Reshaping a minibinder for a bacterial universal stress protein

The binder covers a surface of this bacterial universal stress protein made of a histidine-rich loop, the end of a strand, the loop that follows it and neighbouring helices. Hydrophobic side chains mix here with acidic ones. The binder is a helical miniprotein of 78 residues. All structures and binding effects described here are computed, not measured.

Target: MKHYHKILVGLDLHPHYDNTPLKRALDIAKDNDASLYTIHVIEHIPAYSLGQAYPSIIDLEEEIMKEAAKEMKKIGHHYNISEEKQILVMGSPKTLIIEQAEKLKIDLIVVGSHGRHGLSLLMGSTASSVLSHAACDVLAVRQMKEHNHTG

Starting binder: DEEESEEIIKGLIGLLNEDDVSDNLQYQAFLIIKILLARNKGLGPIFLADLKKLAKKSFSDSIKEAAEEVIEQAEKSQ

The two are predicted to dock like this:
């Protein structure tokens, strides 16, 4: 079935992350002969957490950006995703995933469904926000780790 | 500067104790703490007990690993 032409998948870049959402997006892209884009959003450390030390965080966030870029390239090489389709941005994941999807005319967004919250929050806040606000189809992929149903 | 690094680590430990912090932000916070502890060897002993208490929280497996790496870094600084 050729329903989708451009797919955007949200990546987590921490070690041993559950890459089930990426694998699912790759399968869907293959089945639809679709372009696959990856996105990772680095969040700003909130200013209220750091008070007077907040200006000093900028260099550390730049180091984190550099490490994230290296990890995205590794994933891209492993799964044969060209660099121009690997999106790394800093800001709010809730906002930027939707903005990039609109900019690129994405017709399917793929995200992992689970966060760290308890049973009453089976869906992570990023996935919930994307489902509520995206202008295209969204697939929330259940992550198969032992923490899938609790925070 | 070590005093500034100490304040950042305190703030990040506070953030990590909050509810509604994303996995990615938690990972980023632990990573920054690890970097600062590696650069400021004297801070490890200061934060080790707090970091061990923090690691008892319910984190995802990948975030637990990041927390353990930060504890190991703090222990090297002793």
């Amino acid at each position: 079935m050729k329903h989708y032409h451009k797919i955007l998948v949200g990546l987590d870049l921490h070690p041993h992350y559950d890459n089930t959402p990426l694998k699912r997006a790759l399968d869907i892209a293959k089945d639809n002969d679709a372009s696959l884009y990856t996105i990772h959003v680095i969040e700003h450390i909130p200013a209220y957490s750091l008070g007077q030390a907040y200006p000093s965080i900028i260099d550390l966030e730049e180091e984190i950006m550099k490490e994230a870029a290296k990890e995205m390239k590794k994933i891209g090489h492993h799964y044969n995703i060209s660099e121009e389709k690997q999106i790394l941005v800093m800001g709010s994941p809730k906002t930027l995933i939707i903005e990039q999807a609109e900019k690129l005319k994405i017709d399917l967004i793929v995200v992992g469904s689970h966060g760290r919250h308890g049973l009453s929050l089976l869906m992570g806040s990023t996935a919930s926000s994307v489902l509520s606000h995206a202008a295209c189809d969204v697939l929330a992929v259940r992550q198969m780790k032992e923490h899938n149903h609790t925070g | 500067d070590e005093e500034e690094s100490e304040e950042i680590i305190k703030g990040l430990i506070g953030l990590l104790n909050e509810d509604d912090v994303s996995d990615n932000l938690q990972y980023q916070a632990f990573l920054i703490i690890k970097i600062l502890l590696a650069r400021n060897k004297g801070l490890g002993p200061i934060f080790l007990a707090d970091l061990k208490k923090l690691a008892k929280k319910s984190f995802s497996d990948s975030i637990k690993e990041a927390a353990e790496e930060v504890i190991e870094q703090a222990e090297k600084s002793q």

Each trial alters the incumbent, the best design so far, and is judged against it. Changed residues always belong to the binder.

Trial 1. G11K replaces a helix 1 glycine that only grazes the target's S49. Predicted binding is weaker. The lysine rests on the target's L50, but binder L15 loses the target's P46, and binder E18 loses the target's Y48. The added bulk probably displaces these neighbours.

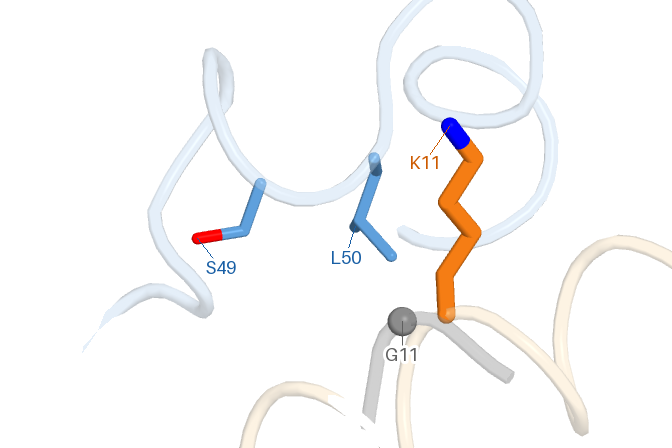
G11K beside the target's S49 and L50, with the old side chain gray, the new one orange and target residues blue. Here and below, any dashes link polar atoms that lie close in one sampled model; the text follows the consensus of the predictions, so the two can differ.

Trial 2. I35R changes a helix 2 isoleucine in faint contact with the target's L60 and E63. Predicted binding is about the same. The arginine forms salt bridges with E63 and E67, but these may only repay the cost of stripping water from the charges.

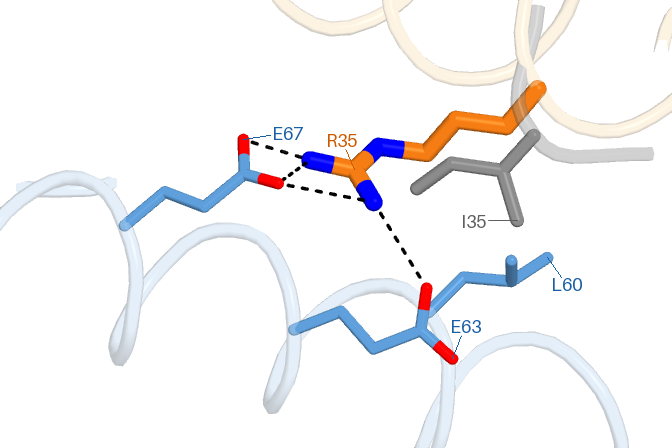
I35R with the target's L60, E63 and E67.

Trial 3. L31I alters a helix 2 leucine that brushes the target's I64. The prediction hardly moves. Isoleucine finds no lasting contact, and there was apparently little to lose.

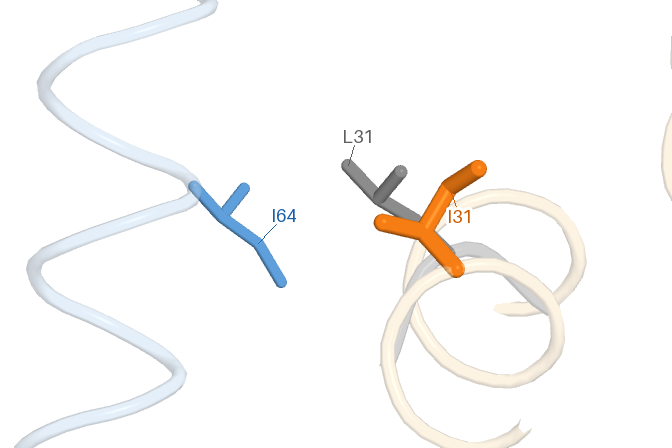
L31I near the target's I64.

Trial 4. Q28Y and L36V both fall in helix 2. Q28 hydrogen-bonds to the backbone of the target's E43 and lies against I64, while L36 touches the target's L60. The pair is predicted to bind better and becomes the incumbent. Y28 hydrogen-bonds to H40 and packs against H40, I42 and I64, and V36 keeps L60. Binder N24 trades its bond to the target's D12 for bonds to the backbone of V41 and E43. A ring with a polar tip plausibly suits this partly hydrophobic site, though neither change is tested alone.

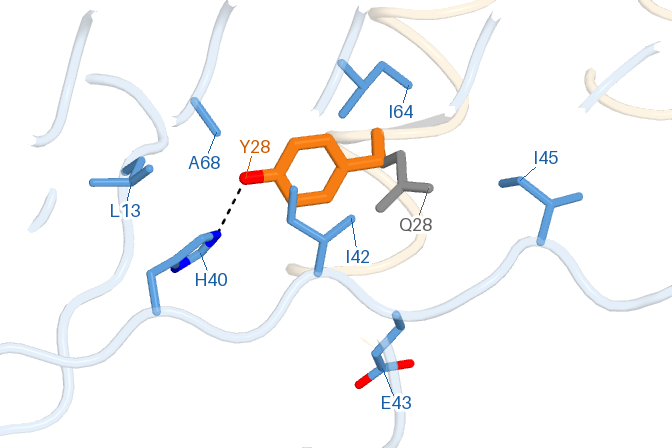
Q28Y among the target's H40, I42, E43 and I64.

Trial 5. G11H revisits the glycine skimming the target's S49 and L50, while V21I alters a loop valine just reaching the target's R116. This design is predicted to bind worse. H11 touches the target's A47 and L50 and bonds to the A47 backbone, while I21 holds nothing. Binder E18 again loses the target's Y48, suggesting crowding at position 11, although V21I may contribute.

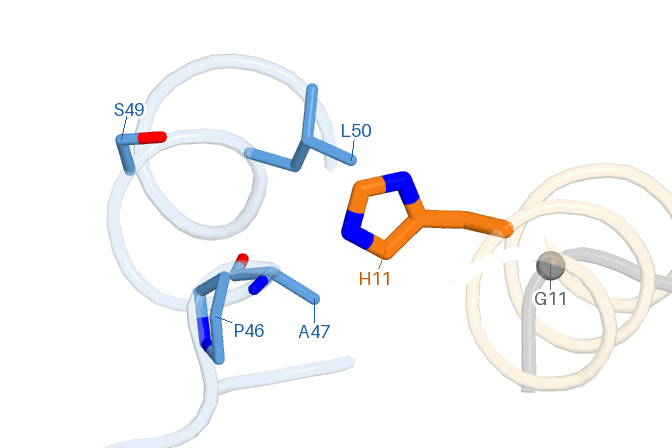
G11H with the target's A47, S49 and L50.

Trial 6. D61Y replaces a helix 4 aspartate with no regular partner on the target. Predicted binding stays level. The ring leans on the target's H16, a contact perhaps too peripheral to matter.

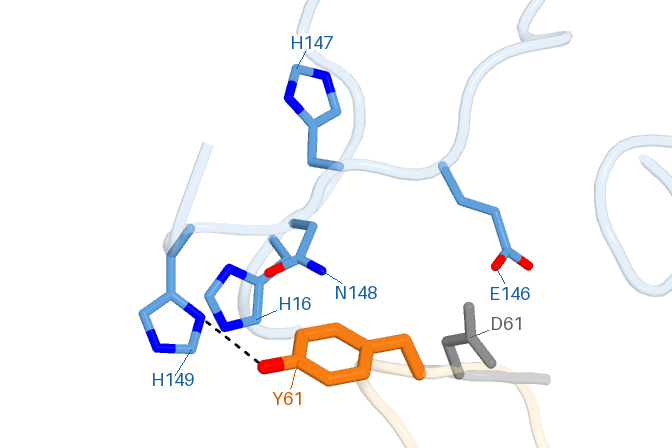
D61Y near the target's H16.

Trial 7. S60Y enlarges a loop serine that has no consistent target contact. The design is predicted to bind about as well as before. Tyrosine meets the target's G115 and bonds to its backbone, while binder I35 loses the target's E63, possibly an even exchange.

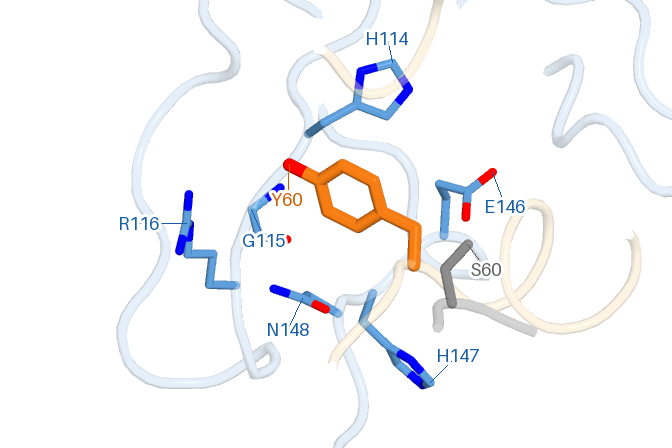
S60Y beside the target's G115 and R116.

Trial 8. E4R and E65R reverse the charge in helices 1 and 4. E4 hydrogen-bonds to the target's S56, and E65 lies against the target's P15 and H16, bonding to the latter. Predicted binding is essentially unchanged. Neither arginine engages firmly, so the glutamates' bonds seem dispensable.

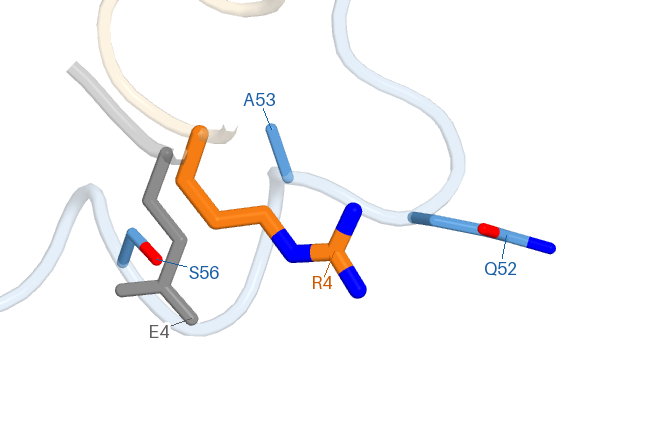
E4R with the target's Q52, A53 and S56.

Trial 9. I8K changes a helix 1 isoleucine resting on the target's L60, and Y28S removes the ring held against the target's H40, I42 and I64. Predicted binding is weaker. K8 keeps L60 and bonds to the target's S56, but S28 scarcely reaches the surface, and binder N24 loses its backbone bonds. The vacated tyrosine site is a likely cause, though the lysine could share the blame.

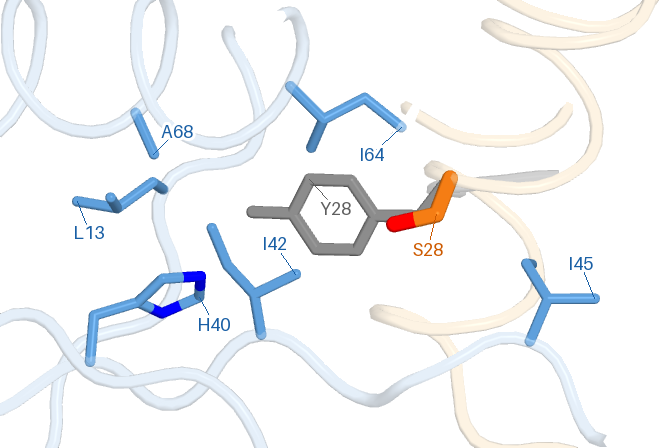
Y28S among the target's H40, I42 and I64.

Trial 10. S22R replaces a loop serine hydrogen-bonded to the target's E43. The predicted result is a tie. Arginine makes a salt bridge with E43 and bonds to the target's S125, but binder N24 leaves V41 and E43 for D12. One polar network seems to substitute for another.

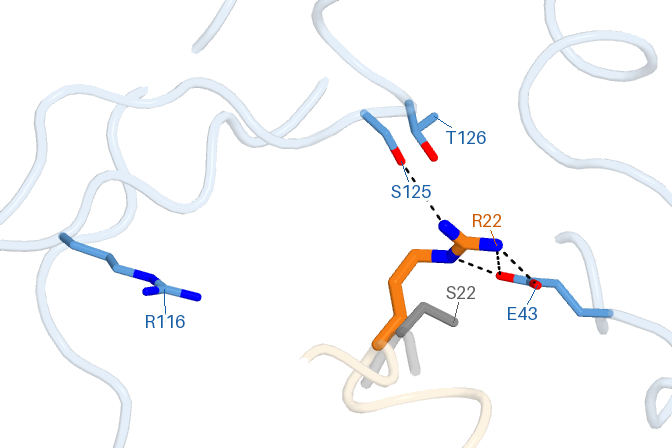
S22R with the target's E43 and S125.

Trial 11. S62D alters a helix 4 serine that touches and hydrogen-bonds to the target's H14. Predicted binding holds steady. Aspartate still touches H14 and swaps the bond for a salt bridge with the target's K145, apparently of similar worth.

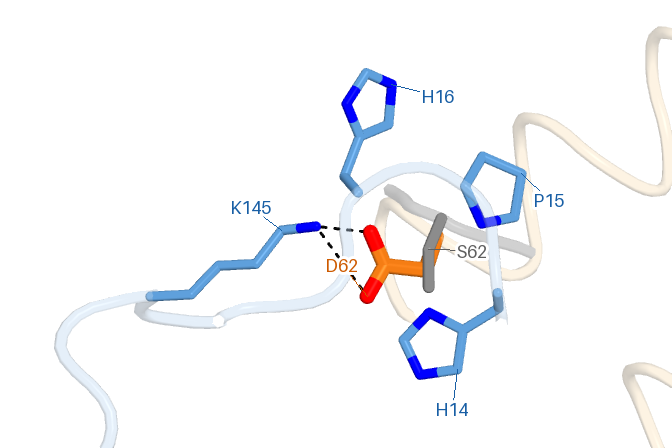
S62D near the target's H14 and K145.

Trial 12. L25Q and A29G change helix 2, where L25 lies across the target's E43, I45 and P46, and A29 grazes I45. There is no clear shift in predicted binding. Q25 keeps E43 and bonds to the backbone of the target's H44, perhaps offsetting the lost packing. G29 stays marginal.

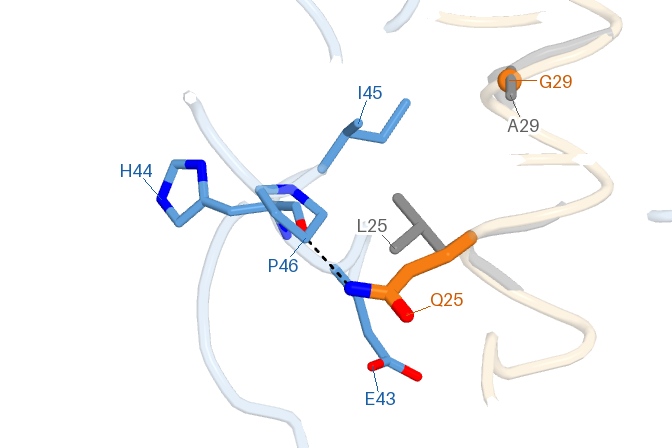
L25Q and A29G along the target's E43 to P46.

Trial 13. L15F enlarges a helix 1 leucine touching the target's I45, P46 and S49, and A29V enlarges the alanine at the edge of I45. Predicted binding matches the incumbent's. F15 retains P46 and S49 while V29 takes up I45, so the packing seems merely redistributed.

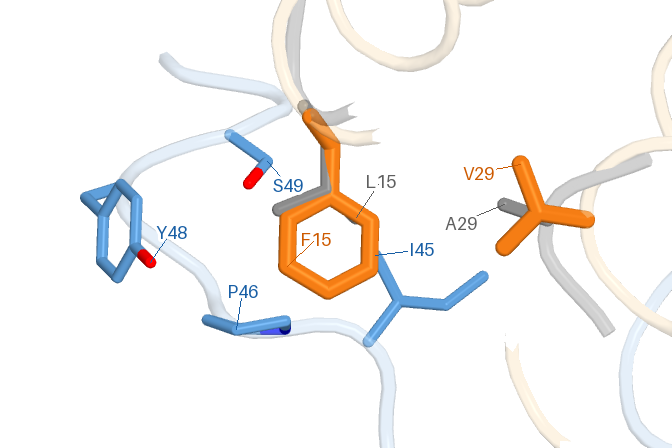
L15F and A29V with the target's I45, P46 and S49.

Trial 14. R39L replaces the helix 2 arginine that forms a salt bridge with the target's E63. The variant is predicted to bind worse. Leucine finds no partner, and binder I32 and I35 lose the target's L60 and E63, respectively. The charge pair probably steadies this end of the helix.

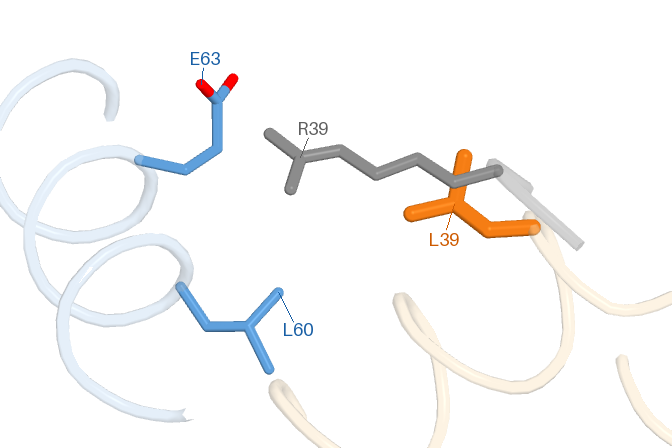
R39L beside the target's L60 and E63.

Trial 15. L25A shortens the leucine spanning the target's E43, I45 and P46, and A29M lengthens the alanine just short of I45. Predicted binding comes out weaker. A25 only brushes E43, M29 settles nowhere, and binder E18 loses the target's Y48. Unlike glutamine, alanine may be too short to hold this loop, though the methionine's share is unknown.

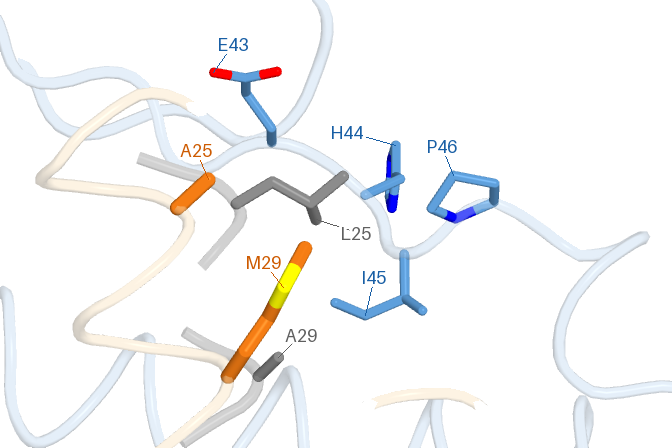
L25A and A29M along the target's E43 to P46.

Trial 16. Y27P and I35L alter helix 2, where Y27 rests on the target's H14 and P15, and I35 on the target's L60 and E63. Together they are predicted to bind worse. P27 loses its hold, L35 keeps only faint contact, and binder N24 loses its backbone bonds. Proline may also distort the helix, but the changes cannot be separated.

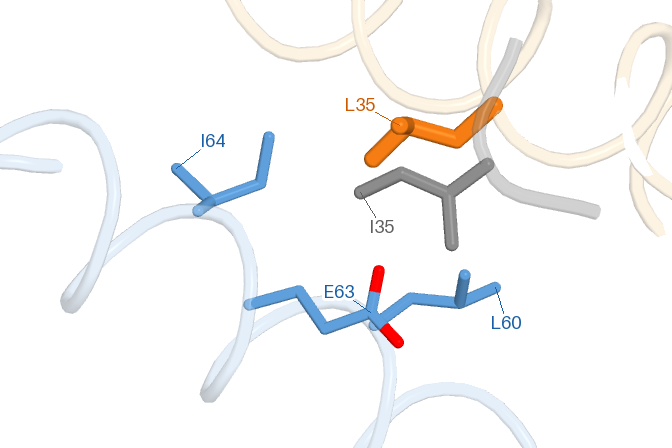
I35L with the target's L60, E63 and I64.

Trial 17. I32A trims a helix 2 isoleucine packed among the target's I45, I57, L60 and I64. Predicted binding is stronger, and this becomes the incumbent. Alanine keeps only L60, while binder I8 regains the target's A53. The contacts do not explain the gain; perhaps the smaller side chain lets the helix seat more comfortably.

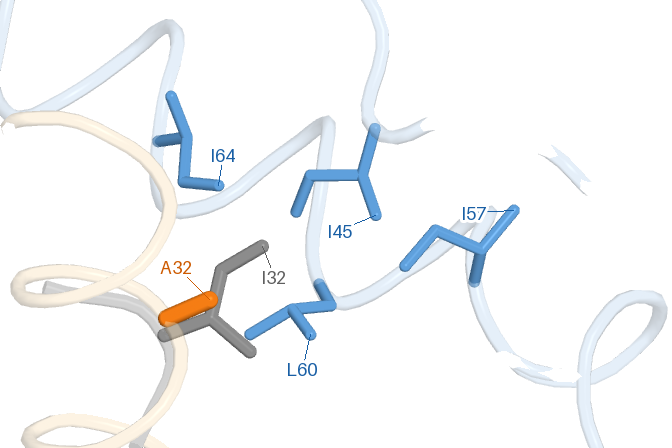
I32A among the target's I45, I57, L60 and I64.

Trial 18. N24R replaces the helix 2 asparagine that touches the target's E43 and hydrogen-bonds to the backbone of V41 and E43. Predicted binding is far weaker. Arginine makes salt bridges with the target's D12 and E43 and reaches P93, but the backbone bonds vanish, and binder S22 and L25 both lose E43. Since those bonds lapse without penalty in trials 10 and 13, the arginine's bulk is probably much of the problem.

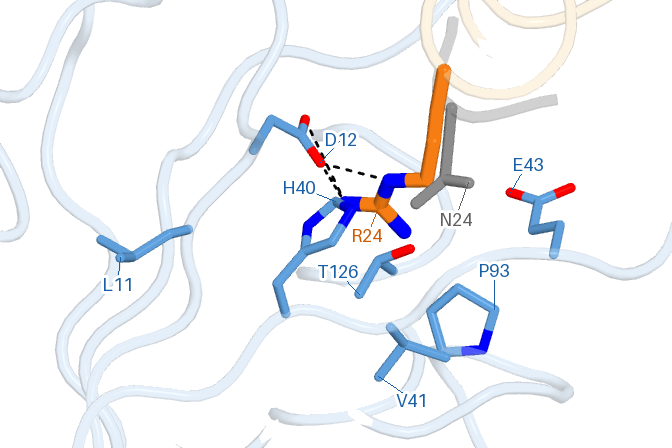
N24R with the target's D12, V41, E43 and P93.

The best design is that of trial 17, carrying Q28Y, I32A and L36V. It is predicted to bind far better than the start, with a confidently modelled interface.

Final binder: DEEESEEIIKGLIGLLNEDDVSDNLQYYAFLAIKIVLARNKGLGPIFLADLKKLAKKSFSDSIKEAAEEVIEQAEKSQ

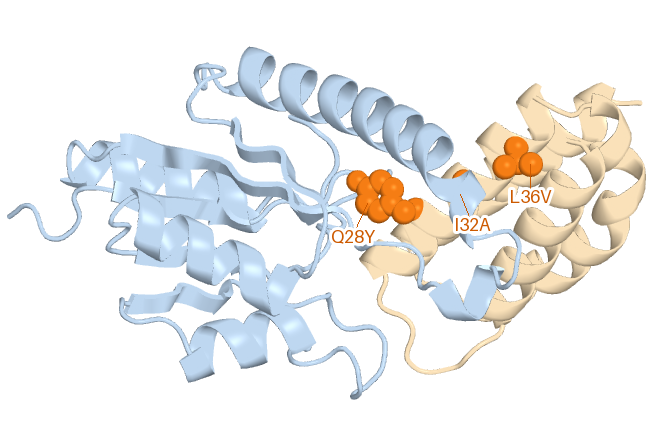
The final complex, with the target pale blue, the binder pale orange and side chains that differ from the start as orange spheres.

The predictions favor an interface centred on binder helix 2. They point to a compact polar residue at position 24 beside the target's V41 and E43, tyrosine at 28 against H40, I42 and I64, a small residue at 32 over L60, and arginine at 39 facing the acidic D59 and E63. With less certainty, because they change only in pairs, position 25 needs enough length to reach the target's E43 to P46 loop, 27 suits a ring against H14 and P15, and 36 accepts valine against L60.

In helix 1, the predictions favor glycine at 11, beside the hydrophobic L12 and L15, leaving binder E18 free to meet the target's Y48. They argue against bulk at 11, arginine at 24 and loss of the charge at 39, and probably against proline within helix 2. Extra salt bridges and peripheral contacts bring no predicted gain, so fit seems to matter more to this target than the number of interactions.